# Side-chain changes in a nanobody modelled against a UspA domain protein

The surface covered by the nanobody on its target, a UspA domain-containing protein, comprised the edge of a β-sheet, the helices flanking it and a nearby loop. It mixed exposed backbone and hydrophobic patches with charged side chains. All structures and binding outcomes described here were computed, and none was measured.

Target sequence: MDIDLVLAPVDGSDQSERAAEYAIAVAERYDADLHLLFVIDERLHRDIDSGTVSATAIAEEHRAFTESIRERFHDAHDGVFETSSATAFSETRLMQTPGSVVLDVAEDLNADFIVVPREEGSEEAVGRAATYVIEYASQPVLTV

Starting nanobody: EVQLVESGGGLVQAGGSLRLSCVASGIDLRLSNMAWYRQPPGNERDWVATIFRKRIKYADSVKGRFTVSRDNAKNTLYLQMNSLEPEDTATYYCWDSLYLIWGQGTLVTVSS

A model of the two together, with the target as the first chain:
Amino acid sequence: MDIDLVLAPVDGSDQSERAAEYAIAVAERYDADLHLLFVIDERLHRDIDSGTVSATAIAEEHRAFTESIRERFHDAHDGVFETSSATAFSETRLMQTPGSVVLDVAEDLNADFIVVPREEGSEEAVGRAATYVIEYASQPVLTV
Amino acid sequence: EVQLVESGGGLVQAGGSLRLSCVASGIDLRLSNMAWYRQPPGNERDWVATIFRKRIKYADSVKGRFTVSRDNAKNTLYLQMNSLEPEDTATYYCWDSLYLIWGQGTLVTVSS
């Protein structure tokens, strides 16, 4: 089994930061690349649309999170680091939930390994995705 | 400053075509994850299409009729809309997932 690309879904939470740190360790162990995927859930998307939260402030938080993880990745490993975002349009519609979006991106990128935080106590998009990802991923999944 | 500006909307008969443009400033489209959304009158915004690296994904309702493309030299995202139906009437927005911004929108009206 070749592990060339590790996918780490994140939402800027402490749980997703911890998951990203484990994703770095996995990528280093397998001499693999790392892809950081920000998941924007339906609630955040609607709050941005309505002006309830500042899109600029959230985007700056995501960039700071990304740069922190990039620095740690390149301190540990000489691989390719990429980032992207995807919006989950629904909490319940198949193919539009956070978990579905993660698996869609994993397939599109040909990711070989997925690292997600545990779902426990989470109101964040990535935590809510974890059970679905574990159940339906064809790739190895590490939950942390 | 990051900015997205849509253009190319207008009135078109059913069965017709339009090409929308989204010009980006302050971001490099080669590095950005972009999407098209639309908002029909009186309704919420609906996802239309996403471009991520070389991969393009479409909503089922537009698959086969709409095509997304990108011109990196002009820093512009396009939406080619063919075989337009009255149900395609909406304000069309481009969206940048990394900066979490919308353009101002361009109105498309499809008459029967």
């Amino acid at each position: 089994m070749d592990i060339d690309l590790v996918l780490a879904p994140v939402d800027g939470s402490d749980q997703s930061e911890r998951a990203a740190e484990y994703a770095i360790a996995v990528a280093e162990r397998y001499d693999a690349d790392l892809h950081l995927l920000f998941v924007i859930d339906e609630r955040l998307h609607r709050d941005i649309d309505s002006g309830t939260v500042s899109a600029t402030a959230i985007a700056e938080e995501h960039r700071a999170f990304t740069e922190s993880i990039r620095e740690r990745f390149h301190d540990a490993h000489d691989g390719v680091f990429e980032t992207s975002s995807a919006t989950a349009f629904s909490e319940t519609r198949l193919m539009q939930t956070p978990g579905s979006v993660v698996l869609d991106v994993a397939e599109d990128l040909n990711a070989d390994f997925i690292v997600v935080p545990r779902e426990e106590g989470s109101e964040e998009a990535v935590g809510r995705a974890a059970t679905y990802v574990i159940e339906y991923a064809s790739q190895p999944v590490l939950t942390v | 400053e990051v900015q997205l500006v849509e253009s190319g909307g207008g009135l078109v008969q059913a069965g017709g075509s339009l090409r929308l443009s989204c010009v980006a400033s302050g971001i490099d489209l080669r590095l950005s994850n972009m999407a098209w959304y639309r908002q029909p009158p009186g309704n919420e915004r609906d996802w239309v299409a996403t471009i991520f690296r070389k991969r393009i994904k479409y909503a089922d309702s537009v698959k086969g009729r709409f095509t997304v493309s990108r011109d990196n030299a002009k820093n512009t995202l396009y939406l080619q809309m063919n075989s337009l139906e009255p149900e395609d009437t909406a304000t069309y927005y481009c969206w940048d997932s990394l900066y979490l911004i919308w353009g101002q929108g361009t109105l498309v009206t499809v008459s029967s």

Residues are numbered sequentially along each chain, not by an antibody scheme. Changed residues belong to the nanobody and their contact partners to the target. Each variant was built on and compared with the current lead, initially the starting nanobody.

## 1. Position 52

The first variant had serine in place of Phe52, a CDR2 residue resting against target Ser84. Computed binding went down. No reliable pose emerged, which suggested that the site needed a larger or more hydrophobic side chain.

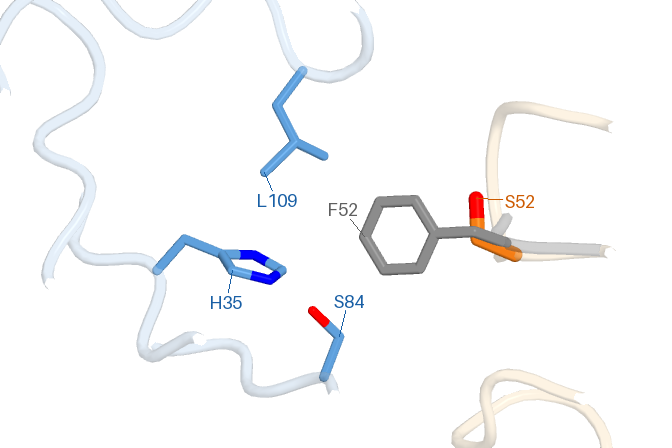
Serine in place of Phe52, overlaid on the earlier pose near His35, Ser84 and Leu109, with the old side chain gray, the new orange and target residues blue. Only one of the repeated predictions is pictured each time, with dashes for its possible hydrogen bonds; the description keeps to bonds found in a majority of the models.

## 2. Position 53

Leucine was tried in place of Arg53, which lay against target Leu109 from CDR2. The change was predicted to be harmless but was not kept. Leucine touched the same residue, so the positive charge appeared dispensable.

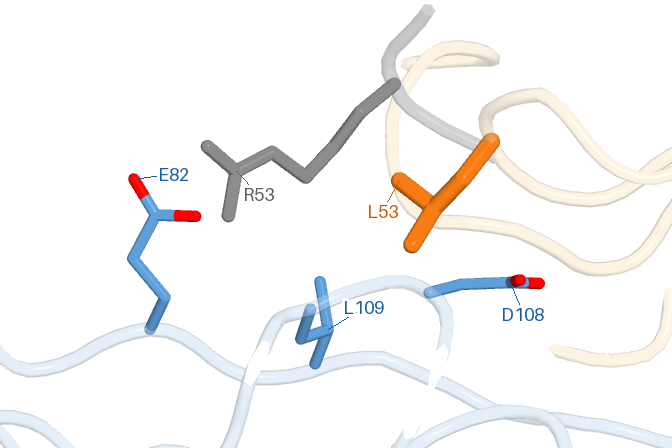
Leucine in place of Arg53, near target Glu82, Asp108 and Leu109.

## 3. Positions 52 and 99

Leucine in place of Phe52, the partner of Ser84, was combined with phenylalanine in place of Tyr99, a CDR3 residue grazing Ala55, Ala59 and Arg63. The variant ranked worse. It could not be placed confidently on the target, and the effects of the changes could not be separated.

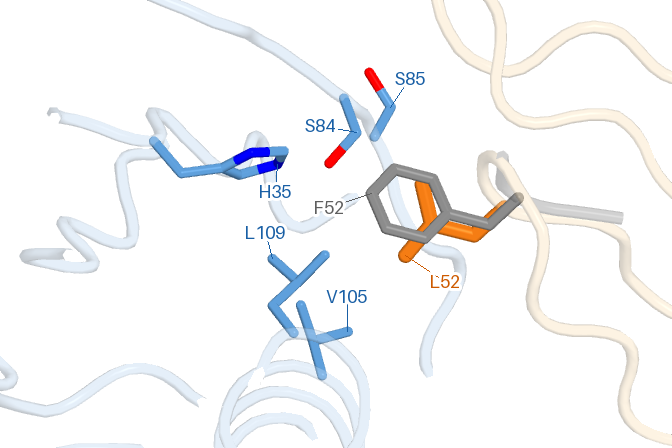
Leucine in place of Phe52, near target His35, Ser84, Val105 and Leu109.

## 4. Positions 33 and 99

This variant carried serine in place of Asn33, which brushed Ser85 from CDR1, and aspartate in place of the loosely engaged Tyr99. Computed binding went up, and it became the current lead. Ser33 lay against Ala86, the backbones of nanobody Ser33 and Leu31 hydrogen-bonded to that of Ser85, and Asp99 formed a salt bridge with Arg63. The smaller serine may have let CDR1 approach the strand, although neither change was tested alone.

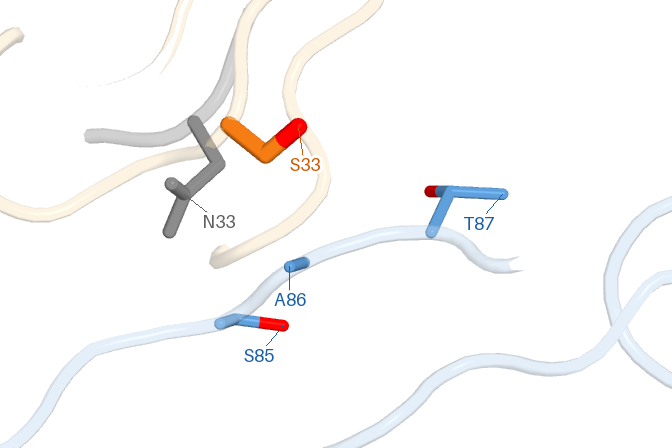
Serine in place of Asn33, with the old binder overlaid on the new pose beside target Ser85, Ala86 and Thr87.

## 5. Position 53

Methionine was introduced in place of Arg53, still in contact with Leu109. The variant was predicted to bind more tightly and became the current lead. Met53 reached Val105 and Asp108 as well as Leu109, while nanobody Phe52 gained Leu37 and Ala86, and Lys54 met Asp108. A flexible, unbranched hydrophobic chain may have fitted this helix especially well, though leucine had been tested only in the earlier background.

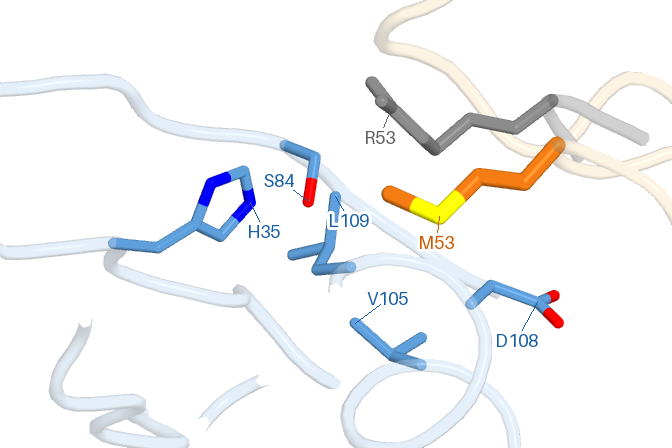
Methionine in place of Arg53, beside target Val105, Asp108 and Leu109.

## 6. Position 52

Leucine in place of Phe52 was now tested alone, where the ring touched Leu37, Ser84, Ala86 and Val105. This was computed to be unfavorable. Leucine retained only Ala86 and Val105, apparently too small to span the space between sheet and helix.

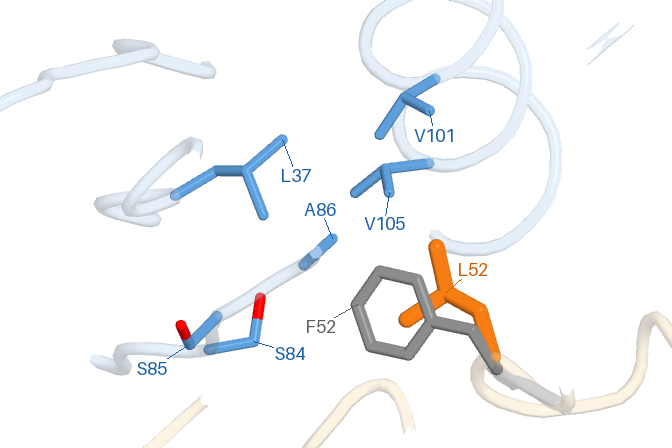
Leucine in place of Phe52, among target Leu37, Ser84, Ala86 and Val105.

## 7. Position 54

Arginine was put in place of Lys54, which leaned on Asp108 from CDR2. Computed binding was essentially unchanged, and lysine stayed. Arginine added a salt bridge to Asp108 and a hydrogen bond to its backbone. These gains were perhaps offset in CDR3, where Asp99 lost Arg63 and Ser97 lost the Thr87 backbone.

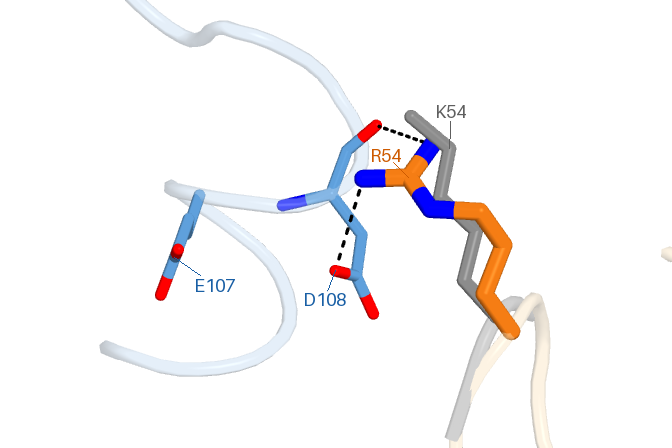
Arginine in place of Lys54, beside target Glu107 and Asp108.

## 8. Position 33

The next change was leucine in place of Ser33, which adjoined Ser85 and Ala86. Computed binding fell sharply. Leucine kept those contacts and reached Thr87, but nanobody Ser97 lost its packing on Ser85 and its bond to the Thr87 backbone. The added bulk probably crowded CDR3 at the strand.

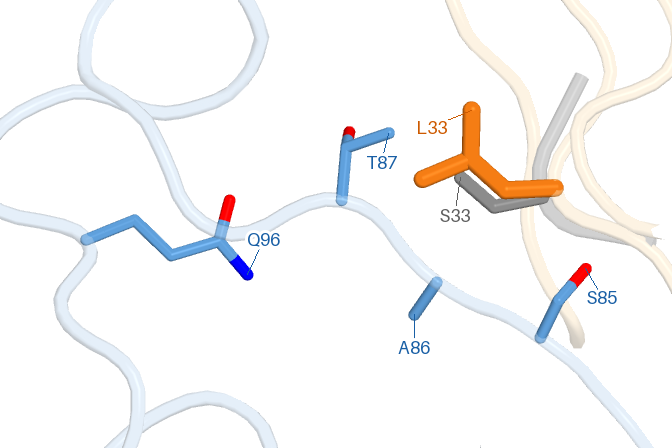
Leucine in place of Ser33, beside target Ser85, Ala86 and Thr87.

## 9. Position 100

Isoleucine was tested in place of Leu100, a CDR3 residue nestled among Ile40, Ile48, Ile58 and Ala59. The variant ranked about the same and was set aside. Isoleucine kept these partners and added Ala55, while the Asp99 salt bridge disappeared. The hydrophobic pocket seemed to accept either isomer.

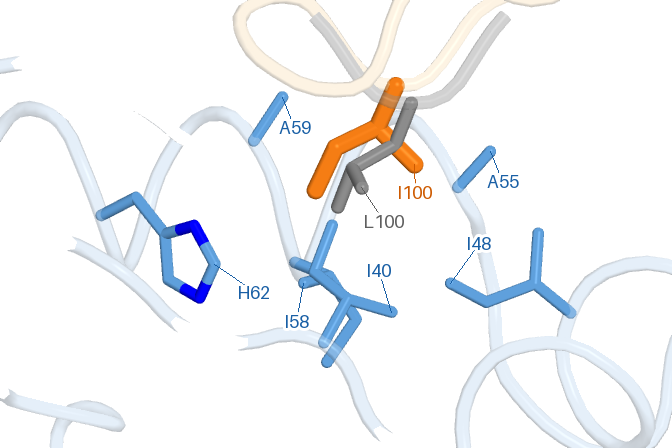
Isoleucine in place of Leu100, among target Ile40, Ile48, Ala55, Ile58 and Ala59.

## 10. Position 33

Lysine was tried in place of Ser33, the neighbor of Ser85 and Ala86. The change was predicted to be very harmful. Lysine bonded to Thr87 and paired with Glu91, but nanobody Tyr37 lost His45 and nanobody Arg45 lost Asp49. As with leucine, a larger side chain seemed to gain local contacts by disturbing the wider fit.

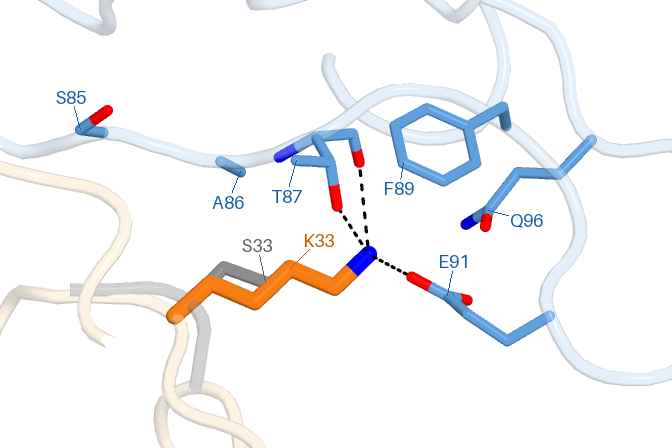
Lysine in place of Ser33, near target Ser85, Thr87 and Glu91.

## 11. Position 57

Isoleucine was put in place of Lys57, a CDR2 residue that touched Met95 and Gln96, bonded to the Met95 backbone and paired with Asp104. The change was computed to be neutral and was not adopted. Only the Gln96 contact survived, implying that the lysine's polar interactions gave little net benefit.

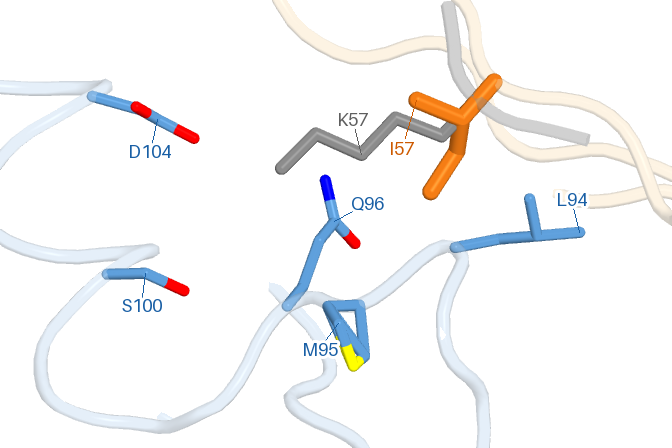
Isoleucine in place of Lys57, near target Met95, Gln96 and Asp104.

## 12. Positions 57 and 95

Asparagine in place of Lys57, the partner of Met95, Gln96 and Asp104, accompanied glutamine in place of Trp95, which touched His45 and hydrogen-bonded to Thr87 from CDR3. The variant ranked far worse. No dependable pose was obtained. The tolerance of isoleucine at position 57 made the lost tryptophan the likelier cause, but this was not isolated.

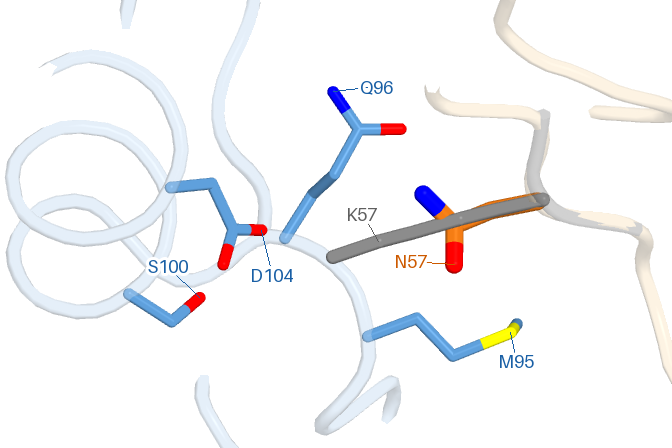
Asparagine in place of Lys57, overlaid on the earlier pose near target Met95, Gln96 and Asp104.

## 13. Position 97

This variant had leucine in place of Ser97, which lay along Ser85 and Ala86 in CDR3 and hydrogen-bonded to Ser85 and Thr87. It was predicted to bind much more weakly. The model settled on no clear pose, plausibly because leucine lacked the hydroxyl and was too bulky for the strand edge.

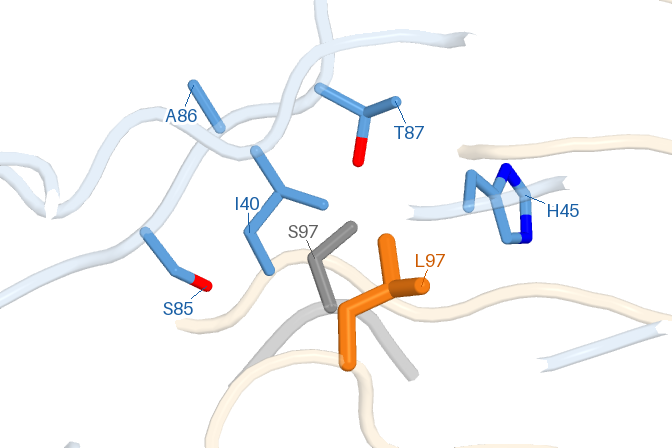
Leucine in place of Ser97, near target Ser85, Ala86 and Thr87.

## 14. Positions 50 and 100

Glycine in place of Thr50, which touched Gln96 from CDR2, was paired with asparagine in place of Leu100 in the hydrophobic pocket. Computed binding dropped steeply. The pose became uncertain. A polar amide would be expected to suit an isoleucine-lined pocket poorly, although glycine may also have loosened CDR2.

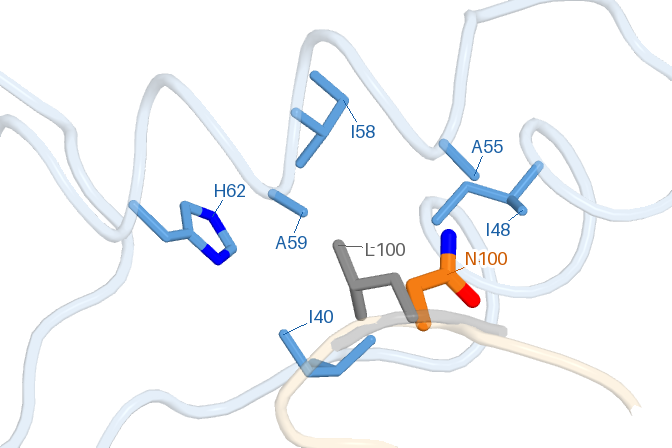
Asparagine in place of Leu100, overlaid on the earlier pose among target Ile40, Ile48 and Ile58.

## 15. Positions 50 and 58

Aspartate in place of Thr50, beside Gln96, came with phenylalanine in place of Tyr58, which only skimmed Met95. The pair was computed to be unfavorable. Asp50 met Phe89 instead, and Phe58 made no lasting contact. Nanobody Phe52 lost Leu37 and Met53 lost Val105 and Asp108, suggesting that one or both changes had displaced CDR2.

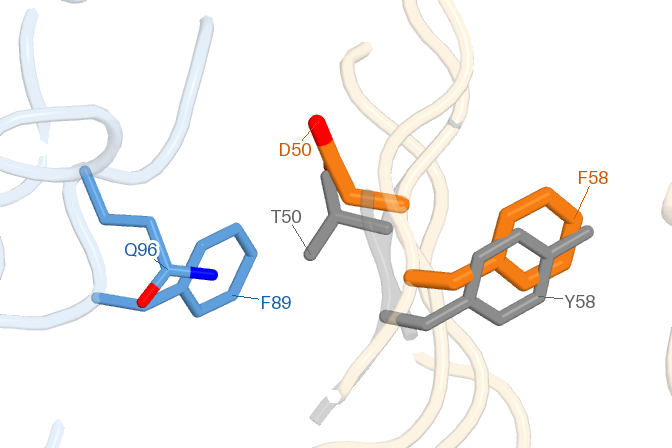
Aspartate in place of Thr50 and phenylalanine in place of Tyr58, near target Phe89 and Gln96.

## 16. Positions 52 and 57

Leucine in place of Phe52, between sheet and helix, was combined with asparagine in place of Lys57, the partner of Asp104. Computed binding went down. Leu52 again missed Leu37 and Ser84, Asn57 bonded to Gln96 but lost Asp104, and nanobody Ser97 released Thr87. Leucine alone had been unfavorable, so it may have sufficed to explain the result.

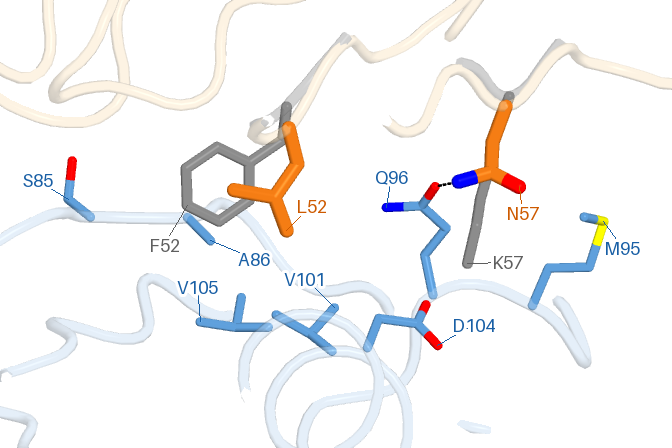
Leucine in place of Phe52 and asparagine in place of Lys57, near target Ala86, Gln96, Asp104 and Val105.

## 17. Position 55

Tyrosine was introduced in place of Arg55, which formed salt bridges from CDR2 to Asp104, Glu107 and Asp108. The variant ranked much worse. Tyrosine merely rested on Asp104, and nanobody Met53 lost Val105. This acidic cluster evidently favored a positive charge over a neutral ring.

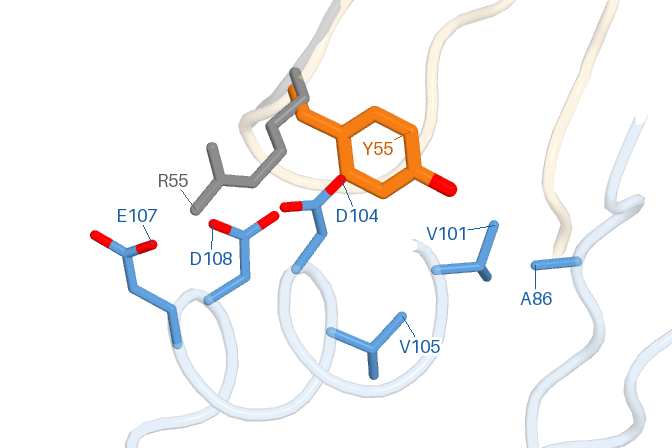
Tyrosine in place of Arg55, beside target Asp104, Glu107 and Asp108.

## 18. Position 98

Methionine was tried in place of Leu98, a CDR3 residue lying against Ser85. The change was predicted to be helpful and was kept. Met98 also reached Ser84, its longer chain presumably covering more of the strand.

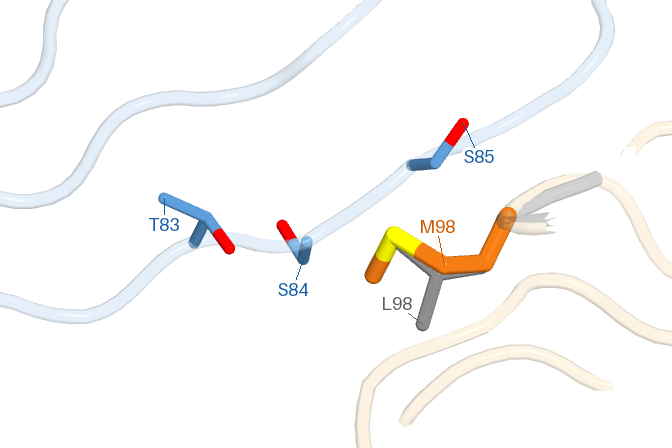
Methionine in place of Leu98, beside target Thr83, Ser84 and Ser85.

## What the predictions favored on this target

The best design carried Ser33, Met53, Met98 and Asp99. It ranked far better than the starting nanobody and had a confidently modelled interface.

Final nanobody: EVQLVESGGGLVQAGGSLRLSCVASGIDLRLSSMAWYRQPPGNERDWVATIFMKRIKYADSVKGRFTVSRDNAKNTLYLQMNSLEPEDTATYYCWDSMDLIWGQGTLVTVSS

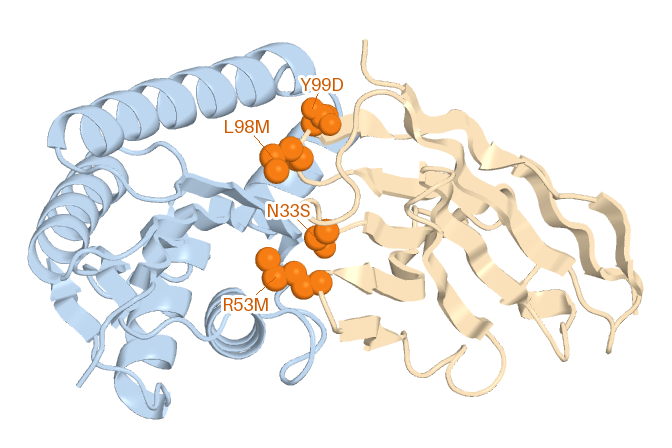
The final complex, with the target pale blue, the nanobody pale orange and the changed side chains as orange spheres.

Along the target strand from Ser84 to Thr87, the predictions favored backbone pairing, small serines at nanobody positions 33 and 97, and methionine at 98. On the helix from Asp104 to Leu109, they favored Phe52 reaching across from the sheet, Met53 on the hydrophobic residues and Arg55 against the acidic ones. The pocket around Ile48 accepted leucine or isoleucine at position 100, while positions 54 and 57 tolerated single changes.

The evidence for nanobody Thr50, Trp95 and Asp99 came only from paired changes. The predictions argued against bulk at positions 33 and 97, smaller side chains at 52 and loss of the charge at 55, and probably against a polar residue at 100.